The target is the enamine deaminase RidA (YjgF/YER057c/UK114 family) from Kribbella.

Target sequence: MTIERTNPDGLHATPGYHHVTKVQADTMVYLAGQCPLQPSGELAEGGLEGQTEQVIRNILIALDAAGATPDDVVRTVIYVASPVREELSAVWAQLNASPLAPAFTTASTLLGVAQLGFPKQLVEIDVTAAL

Starting minibinder: SEDENIANFLEFIEGLNLDEKIVITKKLLANMPKNSKQHPKLRAVAEKLLAKLEKEKAEEEAAAQ

Predicted structure:
């Protein structure tokens, strides 16, 4: 398995991710969008910060179950239900300061959205890994 | 332009706390190829900023002791 992460000349500098992730692998691992629900099904407390913490834990569990690590992640999409750009930056910083941080060196997209699927849900993250 | 890239980076981190600013600034620098001369102004700004932020953190830690 080979994962190559690059920032080619001619593209802007990035705050943690790489513009290009090139993968040669036998197995692709697709996680469902990870939501800030506890194992009980209850929404995590503590607003955006607490919900993001729960999504981090859920992603780590799902990756481990698939036999992957955060270093094996090749794509992320981060959805934040907020019209406030600074909240997007805060989520990005929280992710990059967590045990999941290696996952966000890959090709990544950070978006503000109007709504997410569960009531009062503020964050959801799509993760793809390769083995 | 590189000036826009600098402005965009500084605005991106503006609302972050000290620890968060340090983490993200370090990641910006790590993602720039060390042998490449692309983004020389942004690299210089980020290096200076990181030194300032780490000094501020050391001062905060000293004051908390």
């Amino acid at each position: 398995m080979t994962i190559e992460r690059t920032n080619p000349d001619g593209l802007h500098a990035t705050p943690g991710y790489h513009h290009v992730t090139k993968v040669q692998a036998d197995t692709m691992v697709y996680l469902a969008g990870q939501c800030p629900l506890q194992p009980s099904g209850e929404l995590a407390e503590g607003g955006l910060e607490g919900q993001t913490e729960q999504v981090i834990r859920n992603i780590l569990i799902a990756l481990d179950a698939a036999g992957a690590t955060p270093d094996d992640v090749v794509r992320t999409v981060i959805y934040v239900a907020s019209p406030v750009r600074e909240e997007l930056s805060a989520v990005w910083a929280q992710l990059n300061a967590s045990p999941l941080a290696p996952a966000f060196t890959t090709a990544s997209t950070l978006l503000g959205v109007a709504q997410l699927g569960f009531p009062k849900q503020l964050v959801e993250i799509d993760v793809t890994a390769a083995l | 332009s590189e000036d826009e890239n600098i402005a965009n980076f500084l605005e991106f981190i503006e609302g972050l706390n000290l620890d968060e600013k340090i983490v993200i600034t370090k990641k910006l620098l790590a993602n720039m190829p060390k042998n490449s001369k692309q983004h020389p102004k942004l690299r210089a700004v980020a290096e200076k900023l990181l030194a300032k932020l780490e000094k501020e953190k050391a001062e905060e830690e000293a004051a908390a002791q």

All structures and outcomes described here come from computation, not from measurement in an assay.

The first variant carries F9→N and E11→Q, both in the binder's first helix. Set against the parent, which here is the starting design, its predicted binding is inferior. In the parent, F9 grazes the target's P15, while E11 lies against the target's R85 and forms a salt bridge with it. The variant cannot be placed reliably on the target. It gives up an aromatic ring and a charge together, so neither loss can be singled out, and both mutations are dropped.

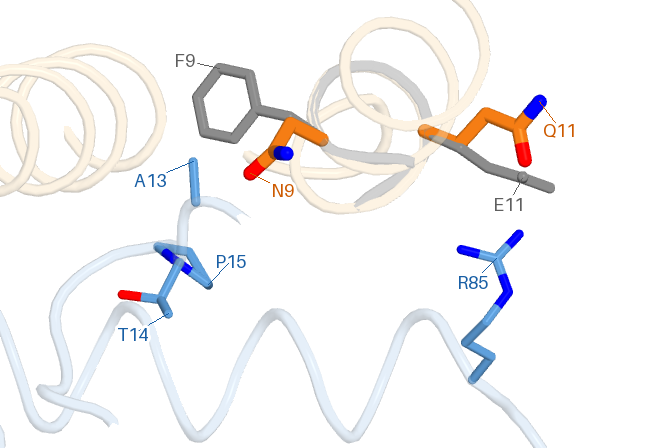
F9→N and E11→Q near the target's A13, T14, P15 and R85, with old side chains in gray, new ones in orange and target residues in blue. These views use one predicted model apiece and draw its polar contacts as dashes; the discussion ignores those that don't recur across predictions.

The E56→Q variant is predicted to bind about as well as the parent. This position in the binder's third helix makes no lasting contact with the target as either glutamate or glutamine, which probably explains why its charge matters little. The parent stays as it is.

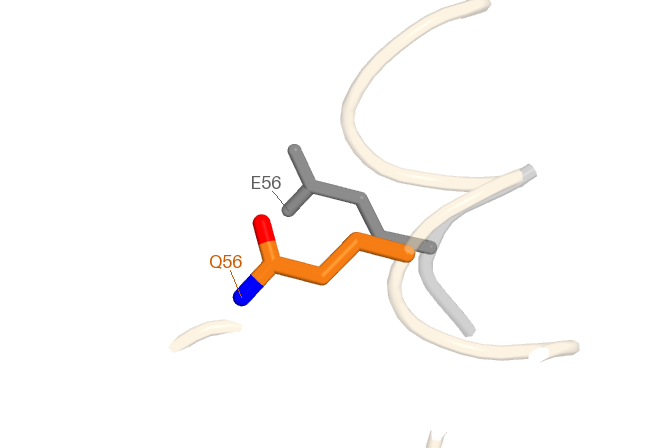
E56→Q, with no target residue close enough to be drawn.

Next, I24→E is compared with the parent, and its predicted binding is judged far worse. From the binder's second helix, I24 rests on A93 and N96 of a target helix. With glutamate, the model finds no convincing pose. Burying a carboxylate strips it of water, and neither target residue offers a positive charge in return, a plausible reason for the loss. Isoleucine stays.

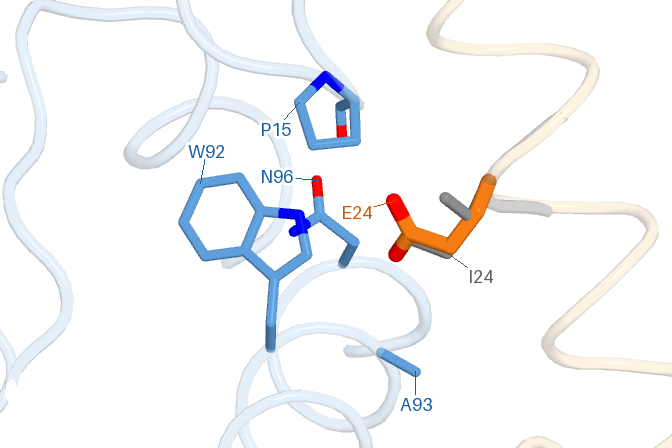
I24→E, laid onto the parent's pose, with the target's P15, W92, A93 and N96.

Modelling V23→Y suggests poorer binding. The binder's V23, also in the second helix, sits against the target's N96, and the tyrosine variant has no dependable placement. A long, rigid aromatic side chain may be too much for a site that holds a compact aliphatic one. The mutation is discarded.

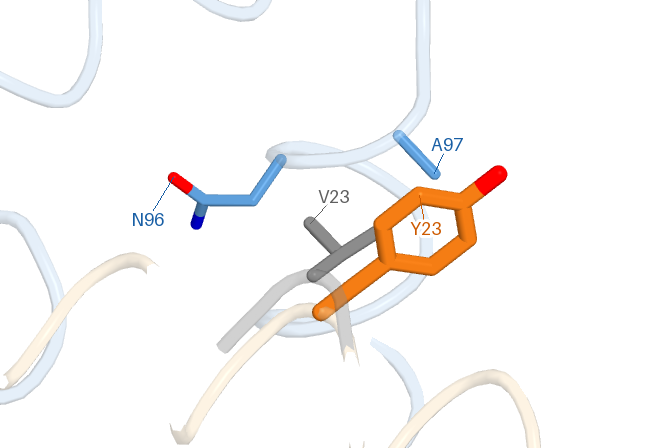
V23→Y beside the target's N96 and A97.

When K27→E is set against the parent, its predicted binding proves inferior. One turn further along the same binder helix, K27 lies against the target's G16 and N96, and the variant's pose is uncertain. The lysine has no salt bridge to lose, but glutamate both shortens the hydrocarbon stretch available for packing and reverses the charge. Either could matter, and K27 is retained.

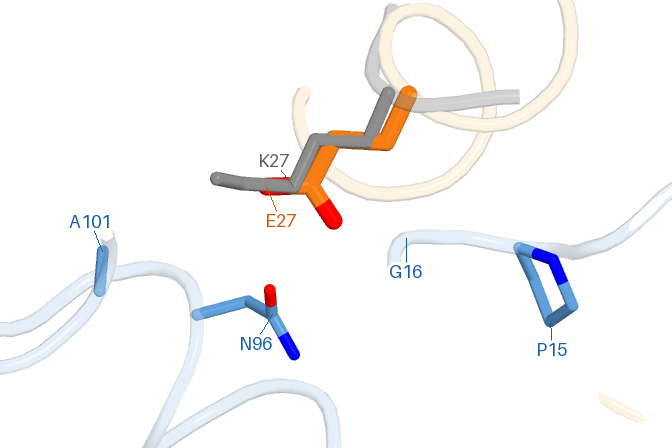
K27→E with the target's P15, G16, N96 and A101.

The F12→Y variant is expected to bind far less tightly than the parent. In the binder's first helix, F12 nestles against the target's P15, S89 and W92, and its backbone hydrogen-bonds to S89. Tyrosine adds only a hydroxyl, yet the model no longer settles on a pose. The inference is a close-fitting site with no room, or no partner, for a polar tip on the ring. Phenylalanine stays.

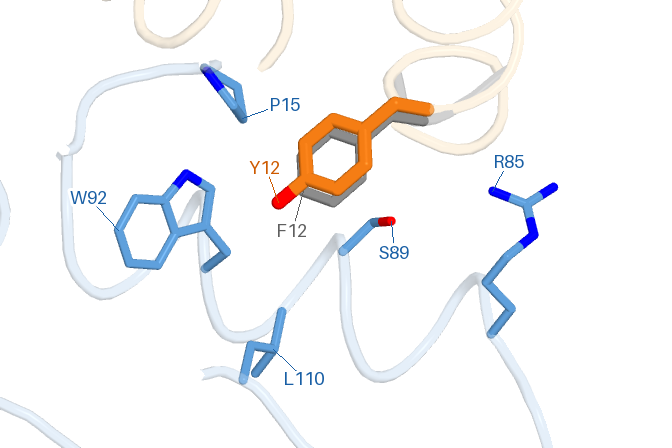
F12→Y among the target's P15, R85, S89, W92 and L110.

The E20→Y variant is assessed next, and its predicted binding is judged better. Early in the binder's second helix, E20 touches only the target's A93. Tyrosine keeps that contact and extends to Q94 and A97. Alanines leave a shallow, nonpolar surface on a helix, which a flat ring can probably cover better than a charged side chain can. This variant becomes the parent.

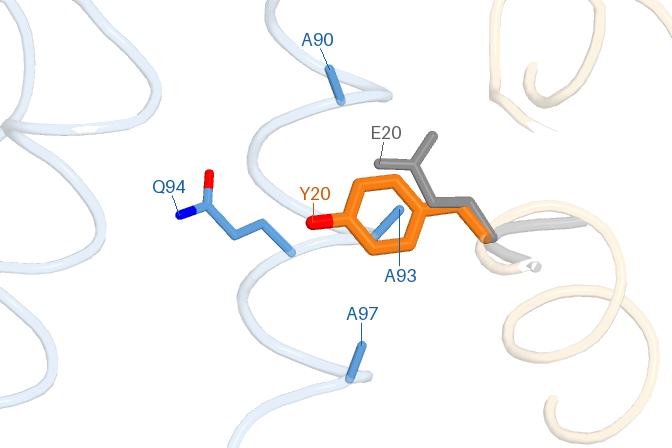
E20→Y with the target's A90, A93, Q94 and A97.

Modelling V23→I together with L28→F suggests better binding. Both lie in the binder's second helix and keep their target partners: N96 and A97 for position 23, and the loop residues A13 and T14 for position 28. Elsewhere, the binder's F12 reaches the target's L110 and its N5 gains a hydrogen bond to the backbone of A13, while its Q38 and H39 lose contacts with the target's G10, L11 and H12.

Modestly larger nonpolar side chains may fill these sites more completely, although the credit cannot be divided between them. Both mutations pass into the new parent.

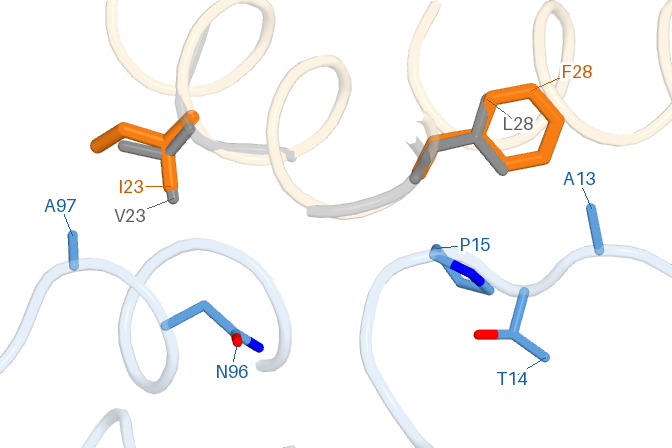
V23→I and L28→F with the target's A13, T14, P15, N96 and A97.

Set against this parent, the I24→M variant shows inferior predicted binding. Methionine keeps isoleucine's contacts with the target's P15, A93 and N96 and adds W92. Its neighbours shift, however: the binder's F28 trades A13 for P15, F12 loses L110, and N5 loses its hydrogen bond to A13, while H39 gains contact with H12 and A13. The longer, more flexible side chain seems to disturb the surrounding fit, and it is not kept.

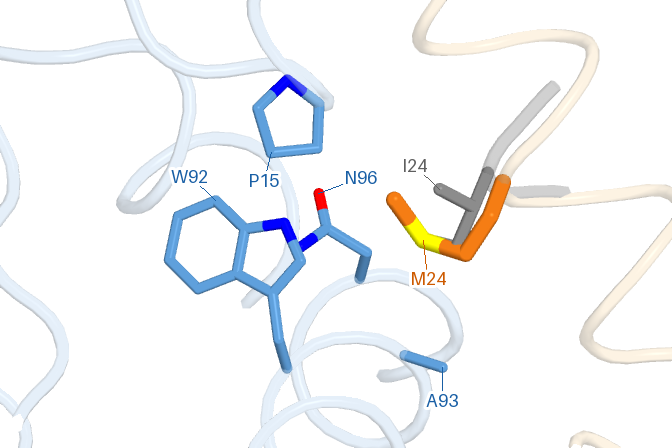
I24→M with the target's P15, W92, A93 and N96.

A variant combining F12→W and L42→V is predicted to bind less tightly than the parent. Tryptophan preserves the contacts with the target's P15, S89 and W92 but loses L110. Position 42, in the binder's third helix, only brushes the target's A13 either way, and new contacts from the binder's M32 and H39 do not rescue the result. The larger ring may sit less well, but the smaller valine could also contribute. Neither is adopted.

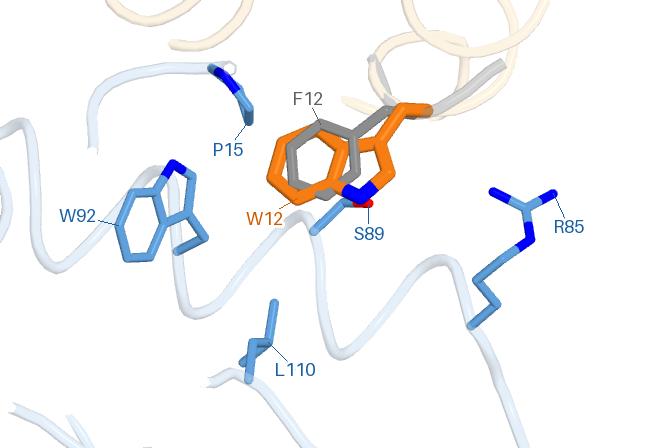
F12→W with the target's P15, R85, S89, W92 and L110.

N31→A is then compared with the parent, and its predicted binding is judged better. At the end of the binder's second helix, N31 hydrogen-bonds to the target's T14 and to the backbone of G16 and Y17. Alanine gives these up but keeps the backbone hydrogen bond to N7 and the packing against G16. In the binder's following loop, P33 now meets the target's N7, and the backbones of K37 and Q38 hydrogen-bond to its D9.

A small side chain may let this loop settle closer. Hydrogen bonds at an interface also replace bonds to water, so their net value can be low. The A31 variant becomes the parent.

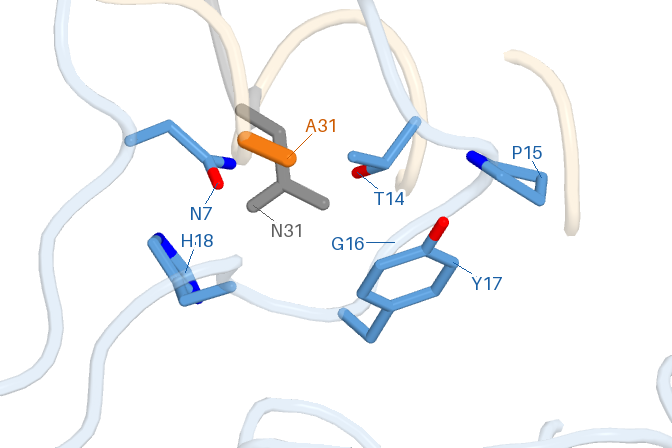
N31→A with the target's N7, T14, P15, G16, Y17 and H18.

Modelling I24→M again, now alongside A31, suggests far poorer binding. Methionine reaches the target's P15 and W92 as well as A93 and N96, and the binder's F28 and H39 pick up contacts. But the binder's F9 leaves P15, and its F12 loses both L110 and the backbone hydrogen bond to S89. Methionine apparently intrudes on the surface that the first helix uses, so I24 remains.

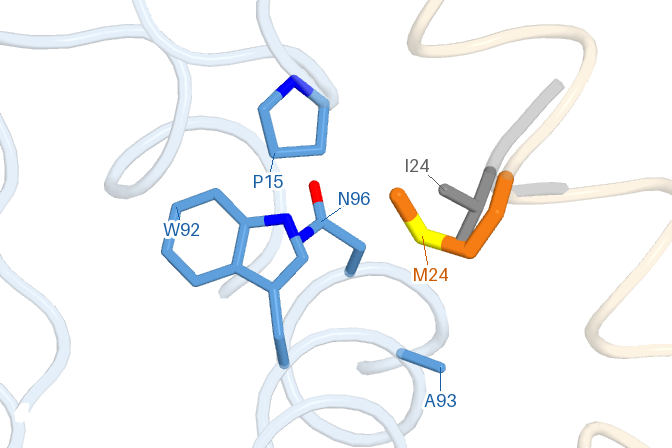
I24→M in the A31 background, with the target's P15, W92, A93 and N96.

With F12→L and F28→Q together, predicted binding is far inferior to the parent's. Leucine still touches the target's P15 and S89 but loses W92, L110 and the backbone hydrogen bond. Glutamine exchanges packing on the target's A13 and T14 for a hydrogen bond to the T14 backbone. The binder's F9, P33 and S36 also lose contacts, though H39 gains some. Removing both rings probably costs too much nonpolar packing, with the share of each unknown. Both phenylalanines stay.

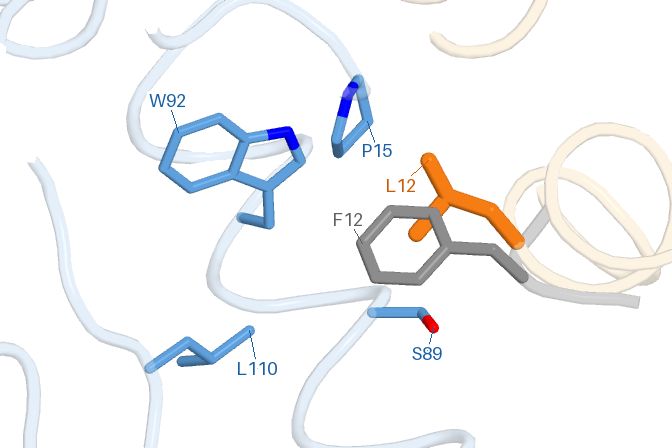
F12→L with the target's P15, S89, W92 and L110.

The A44→E variant is expected to bind about as well as the parent. Like position 56, this site in the binder's third helix has no persistent target contact before or after mutation, so the added charge presumably has little to act on. It is not carried forward.

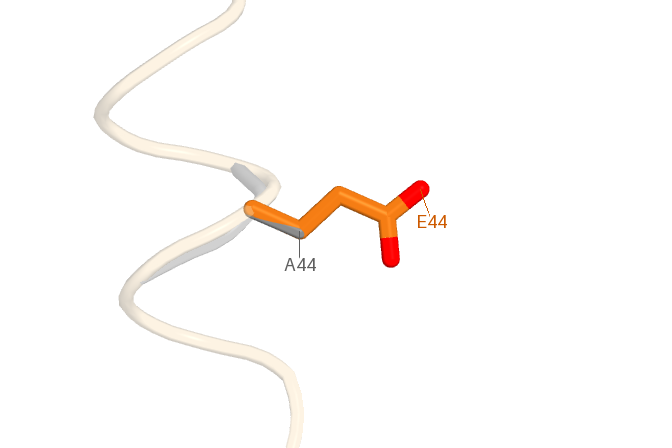
A44→E, with no target residue close enough to be drawn.

E11→D is weighed against the parent, and its predicted binding is judged equivalent. The shorter aspartate keeps the salt bridge with the target's R85 but no longer packs against it. That packing therefore appears to contribute little. The parent keeps E11.

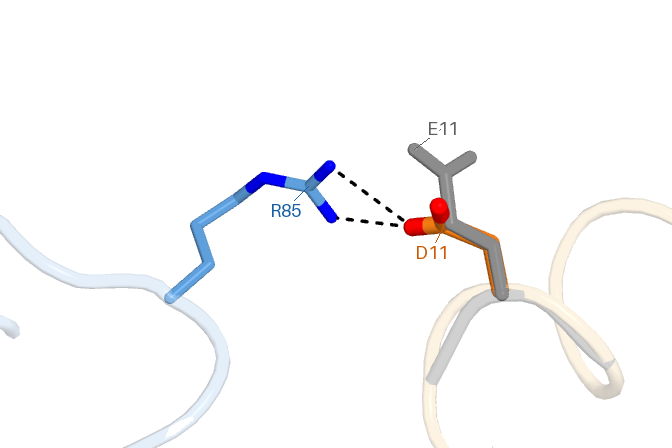
E11→D beside the target's R85.

Modelling N5→H suggests poorer binding. Near the start of the binder's first helix, N5 touches the target's A13 and hydrogen-bonds to its backbone. Histidine does both and also meets the target's H12, while the binder's Q38 stops packing against D9. These small changes do not clearly explain the result, and the mutation is dropped.

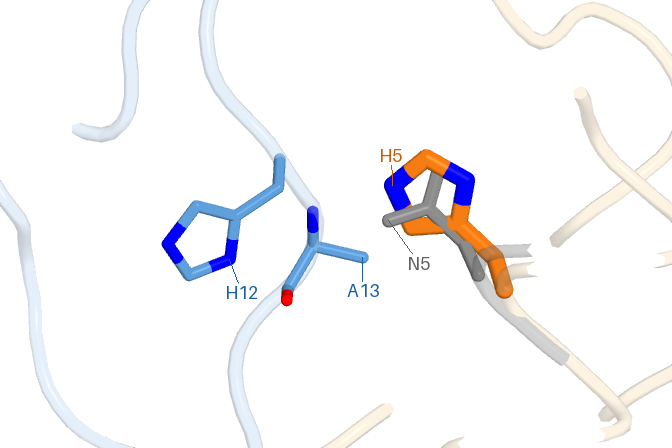
N5→H with the target's H12 and A13.

The A31→Y variant is set against the parent, and its predicted binding is inferior. Tyrosine retains the contacts with the target's N7 and G16 and reaches H18 and T105, while the binder's I24 gains P15. However, the binder's P33 leaves N7, and Q38 loses its backbone hydrogen bond to D9. Both contacts arrived with alanine, which supports the idea that bulk here holds the binder's loop away. A31 stays.

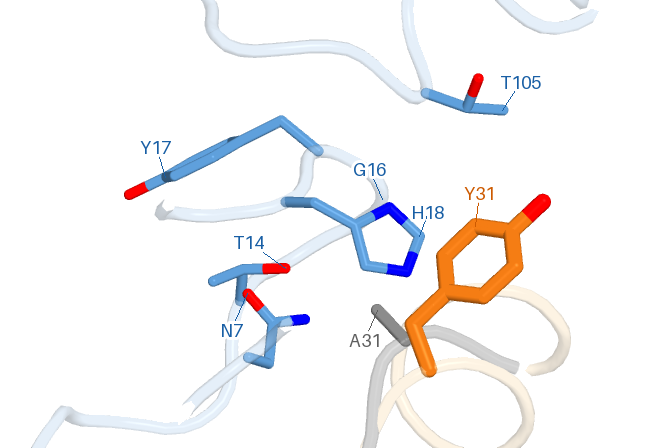
A31→Y with the target's N7, T14, G16, Y17, H18 and T105.

The variant pairing I22→V with I24→M is predicted to bind far less tightly than the parent. Position 22, in the binder's second helix, has no stable target contact with either residue. M24 again spreads onto the target's P15 and W92, and the binder's F9 and F12 lose the same contacts as before. Since I24→M alone causes a large predicted loss in this parent, it is the probable cause, and valine offers no evident rescue. Both are discarded.

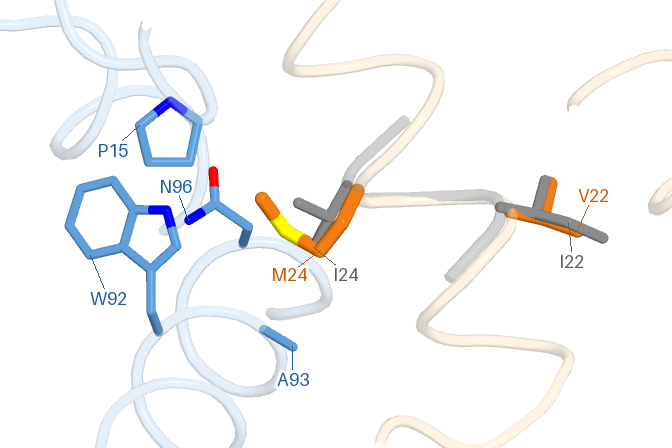
I22→V and I24→M with the target's P15, W92, A93 and N96.

The E11→N variant is compared with the parent, and its predicted binding is judged equivalent. A hydrogen bond to the target's R85 replaces the salt bridge and packing, so a negative charge seems unnecessary here. This casts suspicion on F9→N in the first variant, although glutamine at position 11 is never tested alone. The parent is unchanged.

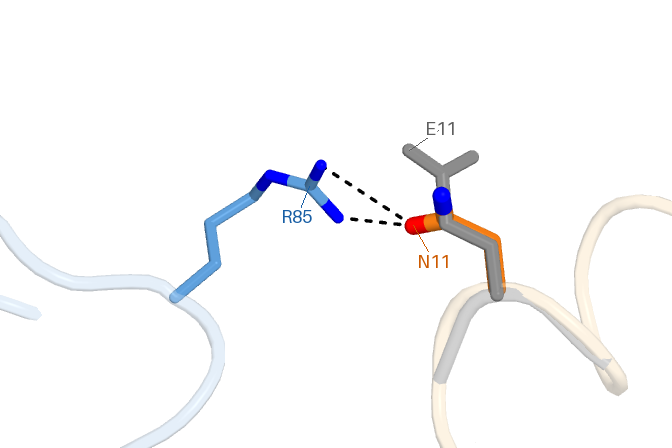
E11→N beside the target's R85.

The best design overall carries E20→Y, V23→I, L28→F and N31→A. It is predicted to bind far better than the starting design, with a confidently modelled interface.

Final sequence: SEDENIANFLEFIEGLNLDYKIIITKKFLAAMPKNSKQHPKLRAVAEKLLAKLEKEKAEEEAAAQ

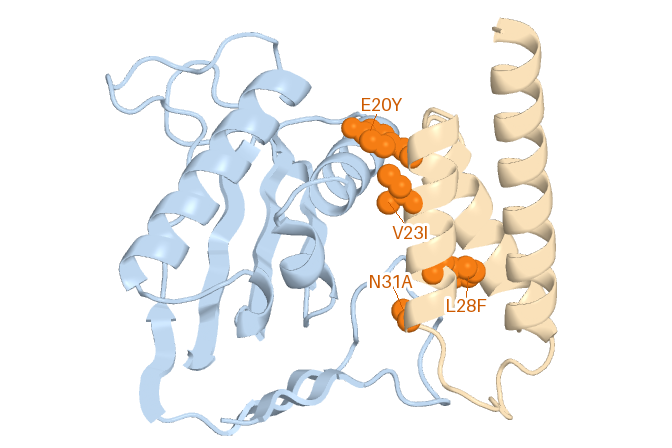
The final complex, with the target in pale blue, the binder in pale orange and side chains that differ from the start as orange spheres.

For this target, the predictions favor closely fitted nonpolar side chains along the helical surface from S89 to A97 and the neighbouring loop at A13 to G16. The binder's position 12 is best served by phenylalanine, against the target's P15, S89, W92 and L110, and position 24 by isoleucine, against A93 and N96. Tyrosine at binder position 20 covers the target's A93, Q94 and A97, while I23 and F28 are favored as a pair. Position 31 is best kept small, apparently so that the binder's following loop can meet the target's N7 and D9.

The predictions also favor keeping the binder's N5, K27 and, less certainly, F9. Position 11, facing the target's R85, accepts glutamate, aspartate or asparagine, and the substitutions tried at 44 and 56 make little difference. The changes to avoid are glutamate at 24 or 27, methionine at 24, tyrosine at 12, 23 or 31, and removal of both rings at 12 and 28. In these models, a side chain that touches more of the target is no improvement if it displaces its neighbours.